The target is an FAD-binding oxidoreductase from Gammaproteobacteria, or possibly one domain of it. Its site is a largely hydrophobic helix face flanked by loops, which an 89-residue minibinder covers with two helices. All structures and binding effects here are predictions, not measurements.

Target sequence: MALLVLLLPNGFANTIELKPFTTDGCSLFPDGTLMQRTLWLACCESHDIAYWMGGTSKQRVEADLALKQCVADIGEPMVAELMLSGVRIGGTPFLPTQFRWGYGWPYPRGYEPLTAKEKQKASQLLRTFMQLKDSNKKVN

Starting binder: MHFKELIANSFLKFFRVHFPPFEKFYKEHPDSDESKEILSAFYYVVKKTFEILGLTMADVGLDFDPKDPEDMQKFLKALMDLNEELKKQ

Here is the predicted structure of the unmutated complex.
């Protein structure tokens, strides 16, 4: 009985399985120089939000170019080019890495567009992350 | 530590993490657009890394045309050889 219900189109729970947002900065790359160790960390954190959320192939290209522009605007155009090239590999949604485009979703997600409900859930989770981040700053 | 050393070490960490899963994917899907795109991206990561280090692809015998399939097979062989060397460490 229960297994047959799971096979029906409406038998699956329509849960949004997006995990809470997490970031470890620039994955497998420095967050800055030895003298300014977090120089482009914020660029990577913004890029991680887009990667966690996922979406279409066009949206991934846009996120990767925004990372390049962010790092270049800091004054590191050669680093920006290298980072763009690296995320072409590390961001592929077709390998089950923790760095993949759409890493907030169960693998595989590919380039599935977000529905309106999924966008609302992502916004909620980001607000929760920002609230927790602010609470941790106040403790320190 | 010099910034060039930081970049070179970052490339080796990146390669150790990403090349083995790619090699497996490539062997399973050698003609896929995804495999070709990822291999091309490896070429540009190597190229940009060397540019920061003050080197060219020609300086290290990797002056391959990324649009030429035969050259990209030679490039893939070079990456496989690098992976085998890193396993000895």
């Amino acid at each position: 009985m229960a297994l047959l219900v799971l096979l029906l189109p409406n038998g699956f729970a329509n849960t949004i399985e997006l995990k809470p947002f997490t970031t470890d900065g620039c994955s497998l790359f420095p967050d800055g120089t030895l003298m300014q160790r977090t120089l482009w960390l914020a660029c990577c954190e913004s890029h991680d939000i887009a990667y966690w959320m996922g979406g279409t192939s066009k949206q991934r290209v846009e996120a990767d170019l925004a990372l390049k522009q962010c790092v270049a605007d800091i004054g590191e155009p050669m680093v920006a080019e290298l980072m763009l090239s690296g995320v072409r590999i590390g961001g592929t949604p077709f390998l089950p890495t923790q760095f993949r485009w759409g890493y907030g979703w169960p693998y595989p997600r590919g380039y599935e567009p977000l529905t309106a409900k999924e966008k609302q859930k992502a916004s909620q989770l980001l607000r929760t992350f920002m609230q927790l981040k602010d609470s941790n700053k106040k403790v320190n | 530590m010099h910034f060039k050393e930081l970049i070179a070490n970052s490339f080796l960490k990146f390669f150790r993490v990403h090349f083995p899963p790619f090699e497996k994917f490539y062997k399973e899907h050698p003609d896929s657009d995804e495999s070709k795109e990822i291999l091309s991206a490896f070429y540009y990561v190597v190229k940009k890394t060397f540019e920061i280090l003050g080197l060219t692809m020609a300086d290290v015998g990797l002056d391959f045309d990324p649009k030429d399939p035969e050259d990209m097979q030679k490039f893939l062989k070079a990456l496989m050889d690098l992976n085998e060397e890193l396993k000895k460490q």

Each variant is made from the incumbent, the best design so far, and compared with it.

## Variant 1: S10E

Ser10, in the binder's first helix, grazes target Leu28, Phe29 and Pro30. With glutamate there, the model finds binding far less likely and cannot place the binder reliably. A charge is probably costly against this nonpolar loop.

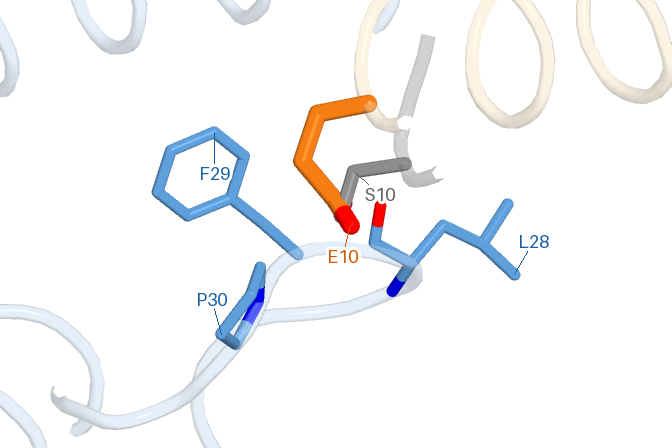
S10E beside target Leu28, Phe29 and Pro30, with the old side chain gray, the new one orange and target residues blue. The close-ups each come from a single predicted structure, whose polar contacts are dashed; the description keeps to bonds found in a majority of the models.

## Variant 2: E51D

This change shortens Glu51, a second-helix residue that only brushes target Met78. Predicted binding is about as likely as before, so the incumbent stays. Aspartate keeps both the charge and the marginal contact.

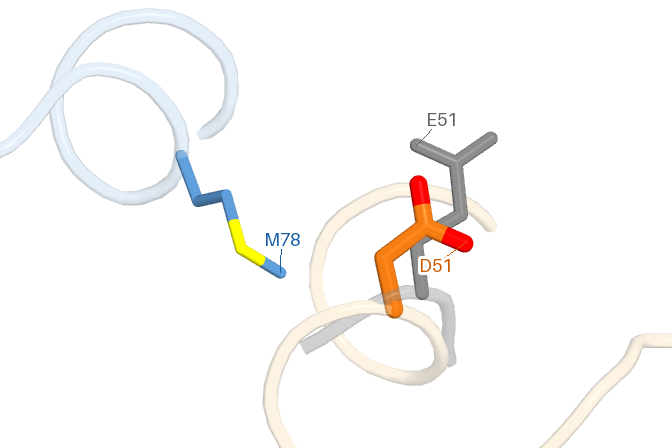
E51D beside target Met78.

## Variant 3: H2T

His2 lies just ahead of the binder's first helix, in faint contact with target Leu34. Threonine makes the design far more likely to bind, by the model, and is carried forward.

Thr2 is equally peripheral, while binder Ile38 gains target Ile89 and binder Ile7 loses target Leu82. The benefit may come from helix capping, in which a side-chain hydroxyl accepts a hydrogen bond from exposed backbone amides in the first turn.

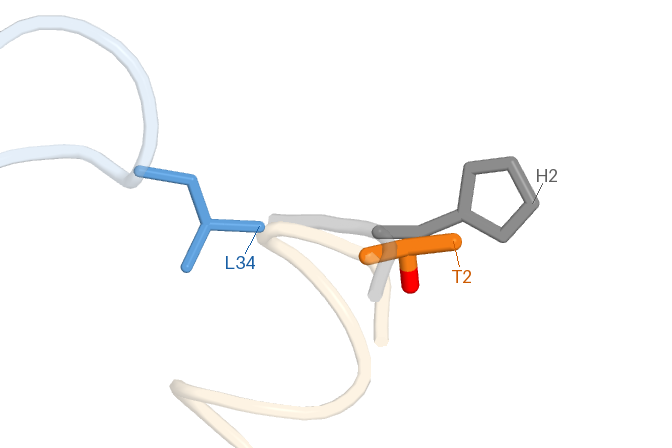
H2T beside target Leu34.

## Variant 4: T2S

Serine removes a methyl group from Thr2, which hardly reaches target Leu34. The model rates this variant less likely to bind. The contact is unchanged and serine can also cap a helix, so threonine may simply hold the geometry better.

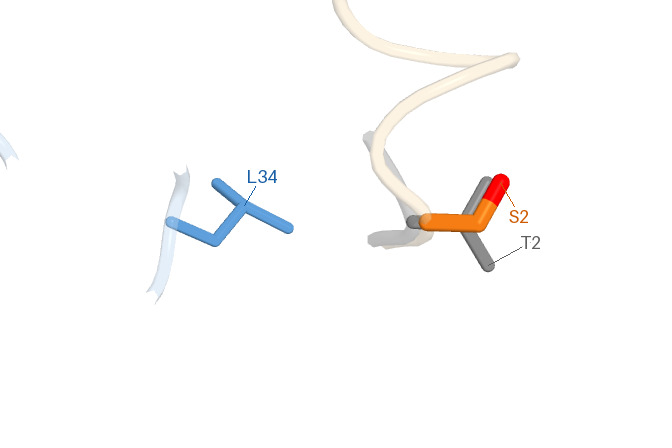
T2S near target Leu34.

## Variant 5: F42V

Phe42, in the second helix, rests against target Ile89. Swapping it for valine sharply lowers the predicted chance of binding. No dependable complex emerges, probably because valine cannot fill the space the ring leaves.

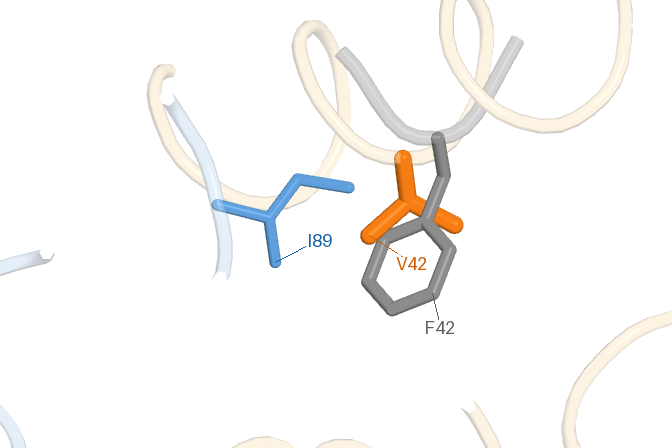
F42V beside target Ile89.

## Variant 6: F3M

Methionine replaces Phe3, which sits at the start of the first helix among target Thr33, Trp40 and Val79. Binding becomes far less likely in the model, with the binder's placement uncertain. A flexible chain seems a poor substitute for a flat ring here.

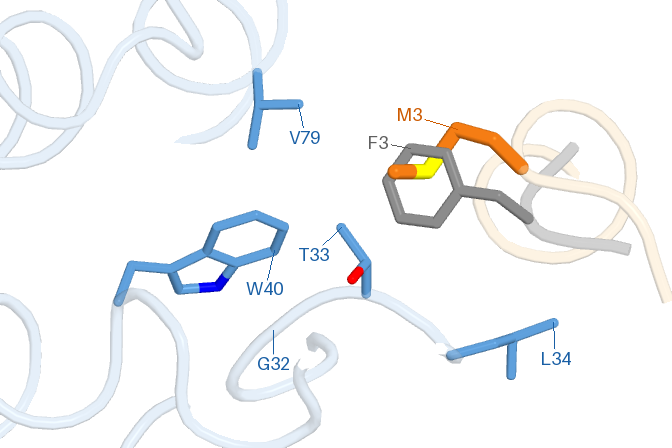
F3M among target Thr33, Trp40 and Val79.

## Variant 7: M1W

The binder's first residue, a methionine that skims target Leu34, becomes tryptophan. This variant is predicted to be much less likely to bind. The ring also only skims Leu34, and binder Ile38 loses target Ile89, though these contacts hardly explain so large a drop.

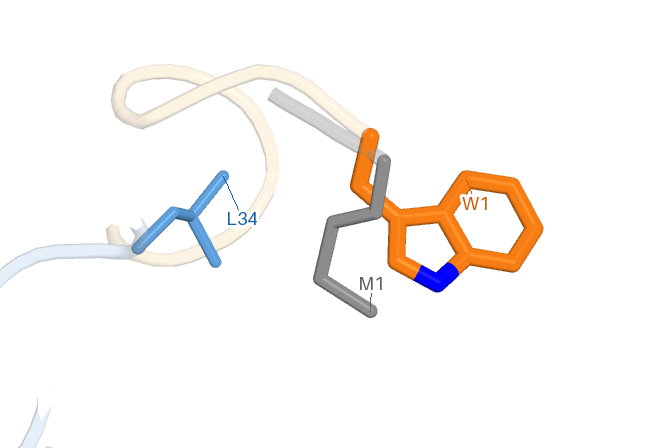
M1W beside target Leu34.

## Variant 8: T2L

Leucine takes the place of Thr2, at the edge of target Leu34. The computed likelihood of binding falls steeply. Leu2 adds no real packing and has no hydroxyl, which fits the capping interpretation.

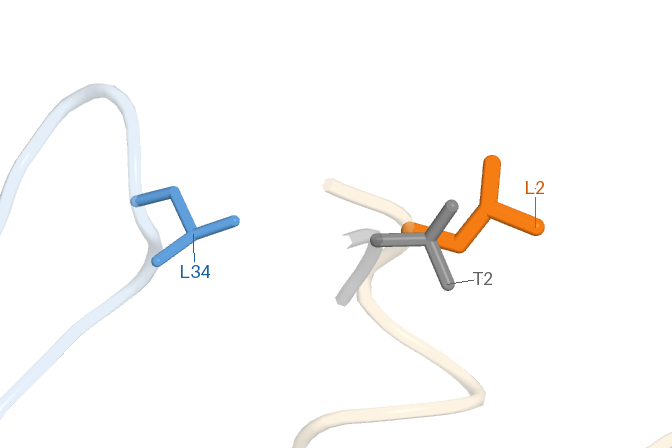
T2L near target Leu34.

## Variant 9: T2I

Isoleucine keeps the branched shape of Thr2, still lightly touching target Leu34, but is wholly nonpolar. The model judges binding far less likely and settles on no clear arrangement. Branching without the hydroxyl is apparently not enough.

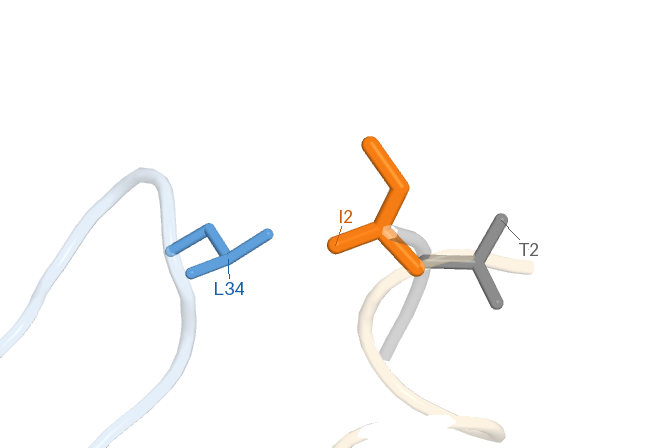
T2I near target Leu34.

## Variant 10: L6M

Leu6, in the first helix, lies against target Pro30 and Leu34. Methionine there leaves the design less likely to bind, by the model. It keeps both partners and adds target Thr33, but binder Ile38 loses target Ile89. The extra reach may not repay the cost of ordering a more flexible chain.

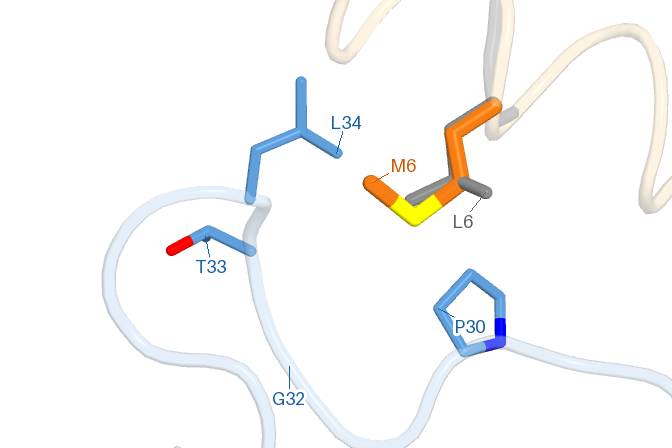
L6M among target Pro30, Thr33 and Leu34.

## Variant 11: F3I

This change puts isoleucine where Phe3 meets target Thr33, Trp40 and Val79. Predicted binding is far less likely, and no reliable docking results. Together with methionine, this suggests that the patch needs aromatic size and shape as well as hydrophobicity.

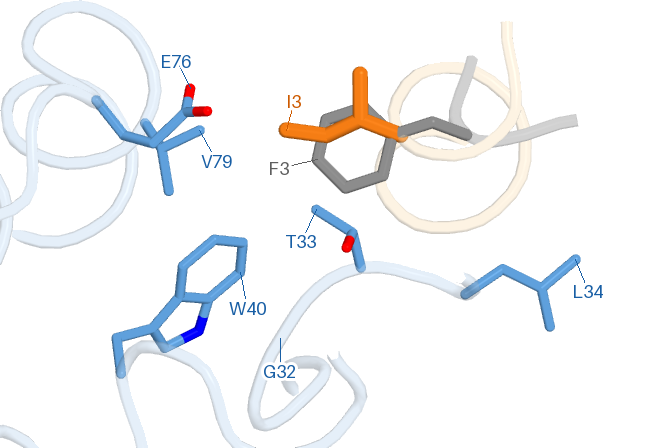
F3I among target Thr33, Trp40 and Val79.

## Variant 12: K48S

Lys48, in the second helix, lies along target Glu81 and Leu82. Trimming it to serine makes binding more likely in the model, and the incumbent becomes H2T/K48S.

Ser48 keeps only Leu82, which binder Val45 now also contacts, while binder Phe25 loses target Leu95. A small residue may let this stretch of helix settle against Leu82. The lysine had no modelled salt bridge to Glu81, so there was perhaps little to lose with its charge.

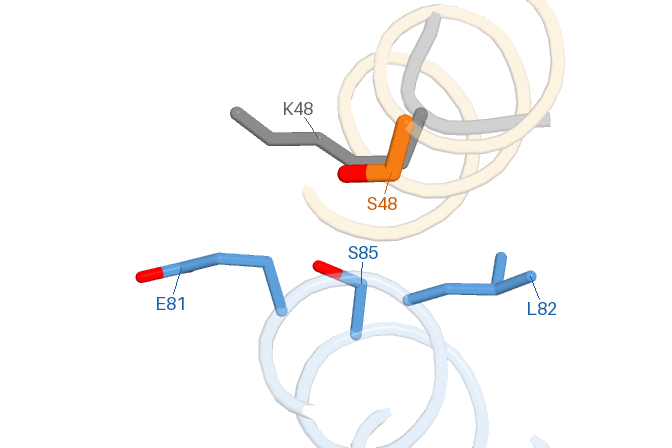
K48S beside target Glu81, Leu82 and Ser85.

## Variant 13: I52Y

Tyrosine replaces Ile52, which contacts target Met78, Val79 and Leu82 from late in the second helix. By the model, the result is much less likely to bind.

Tyr52 keeps those partners, but the first helix's contacts shift. Despite some gains, binder Phe3, Leu6 and His18 lose target Val79, Leu34 and Leu28, respectively. The bulkier ring may push the binder out of its seat.

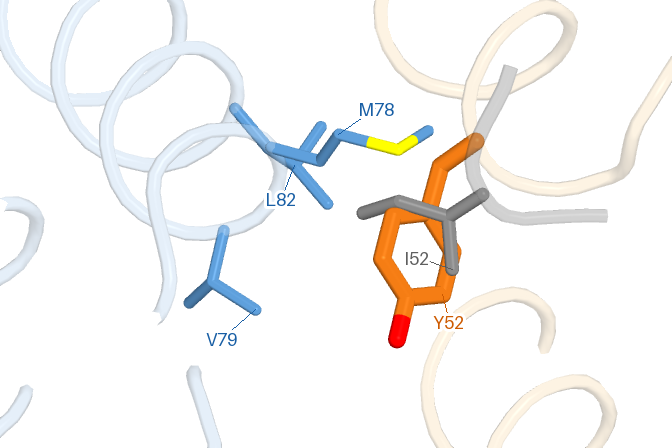
I52Y against target Met78, Val79 and Leu82.

## Variant 14: H18N

His18, in the first helix, spans target Leu28, Ile89, Gly90 and Phe99. Asparagine lowers the predicted chance of binding. It retains only Ile89, although binder Pro21 picks up target Leu95. The smaller amide probably cannot bridge the target's helix and loops as the ring does.

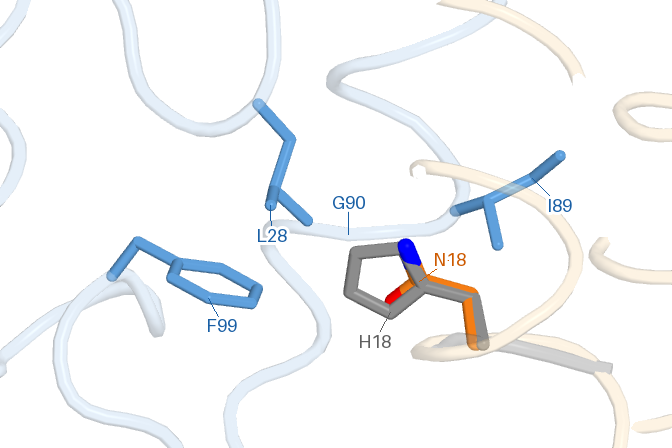
H18N among target Leu28, Ile89, Gly90 and Phe99.

## Variant 15: H18I

The same histidine, between target Leu28, Ile89, Gly90 and Phe99, now becomes isoleucine. The model considers binding far less likely. Ile18 holds Leu28 and Phe99 but lets go of Ile89 and Gly90, and contacts shift along both binder helices. Since asparagine costs less, polarity or contact with Ile89 may matter here.

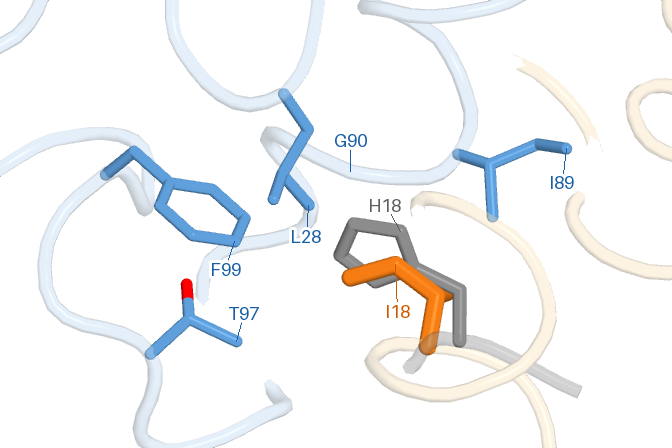
H18I among target Leu28, Ile89, Gly90 and Phe99.

## Variant 16: S10F

Phenylalanine replaces Ser10, which sits just within reach of target Leu28, Phe29 and Pro30. The modelled likelihood of binding drops sharply.

The ring packs against target Leu28, Phe29 and Leu82, but binder Val17 and His18 lose Leu28, and binder Glu34 loses target Phe94. It may act as a wedge. Both glutamate and phenylalanine point to limited room at this position.

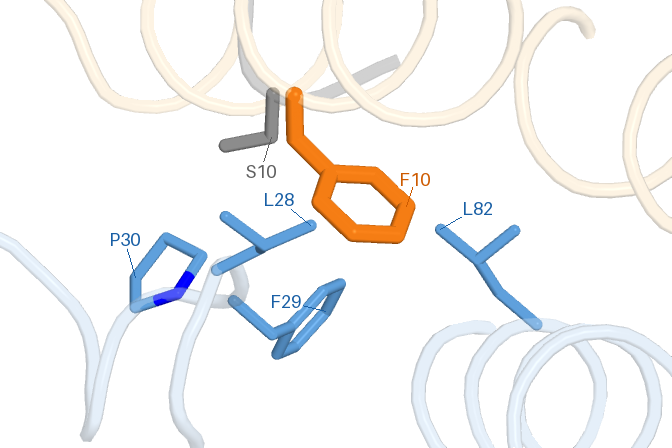
S10F among target Leu28, Phe29, Pro30 and Leu82.

## Variant 17: V45H

Val45, in the second helix, touches target Leu82, Ser85 and Ile89. With histidine, the design is predicted to be more likely to bind, and the change joins the incumbent.

His45 keeps those contacts, adds target Gly86, and hydrogen-bonds to the backbone of Leu82 and Gly86. Both its side chain and its backbone bond to Ser85. Elsewhere, binder Ile7 gains target Leu82, and binder Phe25 gains target Phe94 and Leu95. Glycine has no side chain, so Gly86 plausibly leaves a hollow that valine is too short to use.

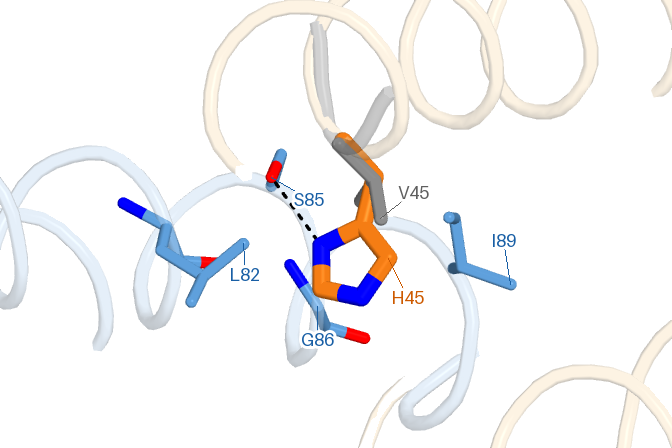
V45H against target Leu82, Ser85, Gly86 and Ile89.

## Variant 18: H45N

Asparagine replaces His45, which bonds to target Leu82, Ser85 and Gly86 and leans on Ile89. The model sees essentially no difference in the chance of binding, so histidine stays. Asn45 keeps the Ser85 bonds and the Ile89 contact, suggesting that the bonds to Leu82 and Gly86 are dispensable.

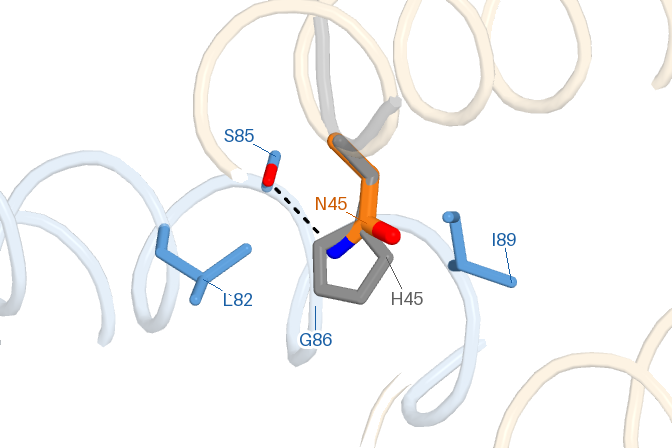
H45N beside target Leu82, Ser85, Gly86 and Ile89.

## Variant 19: H45F

This change puts a nonpolar ring where His45 meets target Leu82, Ser85, Gly86 and Ile89. Binding is about equally likely by the model, and the incumbent is retained.

Phe45 covers the same residues, with only its backbone bonding to Ser85. Side-chain hydrogen bonds therefore look optional. Histidine, asparagine and phenylalanine all have that backbone bond and lack valine's branching next to the backbone, either of which might explain their advantage.

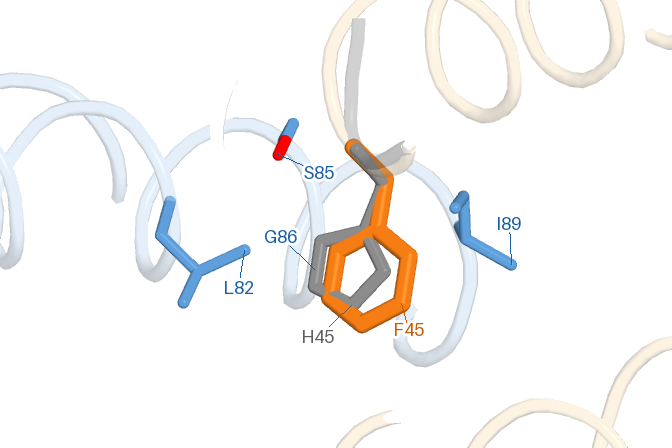
H45F against target Leu82, Ser85, Gly86 and Ile89.

## What the predictions favor

The best design overall is H2T/K48S/V45H, which is far more likely to bind than the start, by the model, and has a confidently predicted interface.

Final binder: MTFKELIANSFLKFFRVHFPPFEKFYKEHPDSDESKEILSAFYYHVKSTFEILGLTMADVGLDFDPKDPEDMQKFLKALMDLNEELKKQ

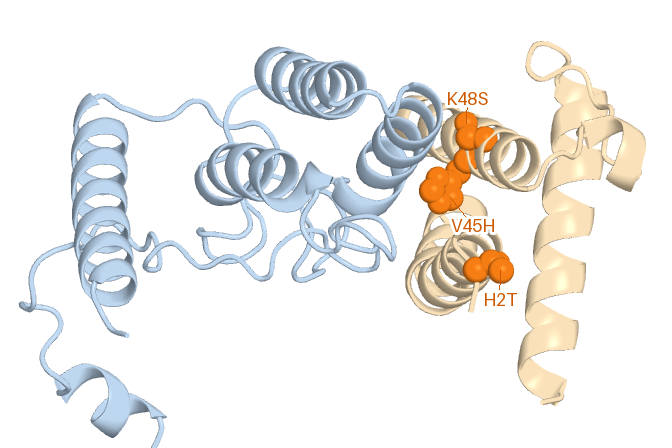
The final complex, with the target pale blue, the binder pale orange and the H2T/K48S/V45H side chains as orange spheres.

The predictions favor a binder that surrounds target Ile89 and covers the neighboring helix face and loops. On the binder, that means aromatic rings at positions 3 and 42, histidine at 18, and compact aliphatic side chains at Leu6 and Ile52. Position 45 accepts histidine, asparagine or phenylalanine against target Ser85 and Ile89. In the final model, binder Glu34 also hydrogen-bonds to target Thr92 and binder Glu37 forms a salt bridge with target Arg88, though no variant tests either position.

Small residues matter too: the model prefers serine at binder positions 10 and 48, and threonine at 2, probably as a helix cap. It disfavors large hydrophobic replacements at the first two positions, charge or bulk at 10, tyrosine at 52, and removing the rings at 3, 18 or 42. An added local contact is no predicted gain in itself, especially when contacts elsewhere on the interface are lost.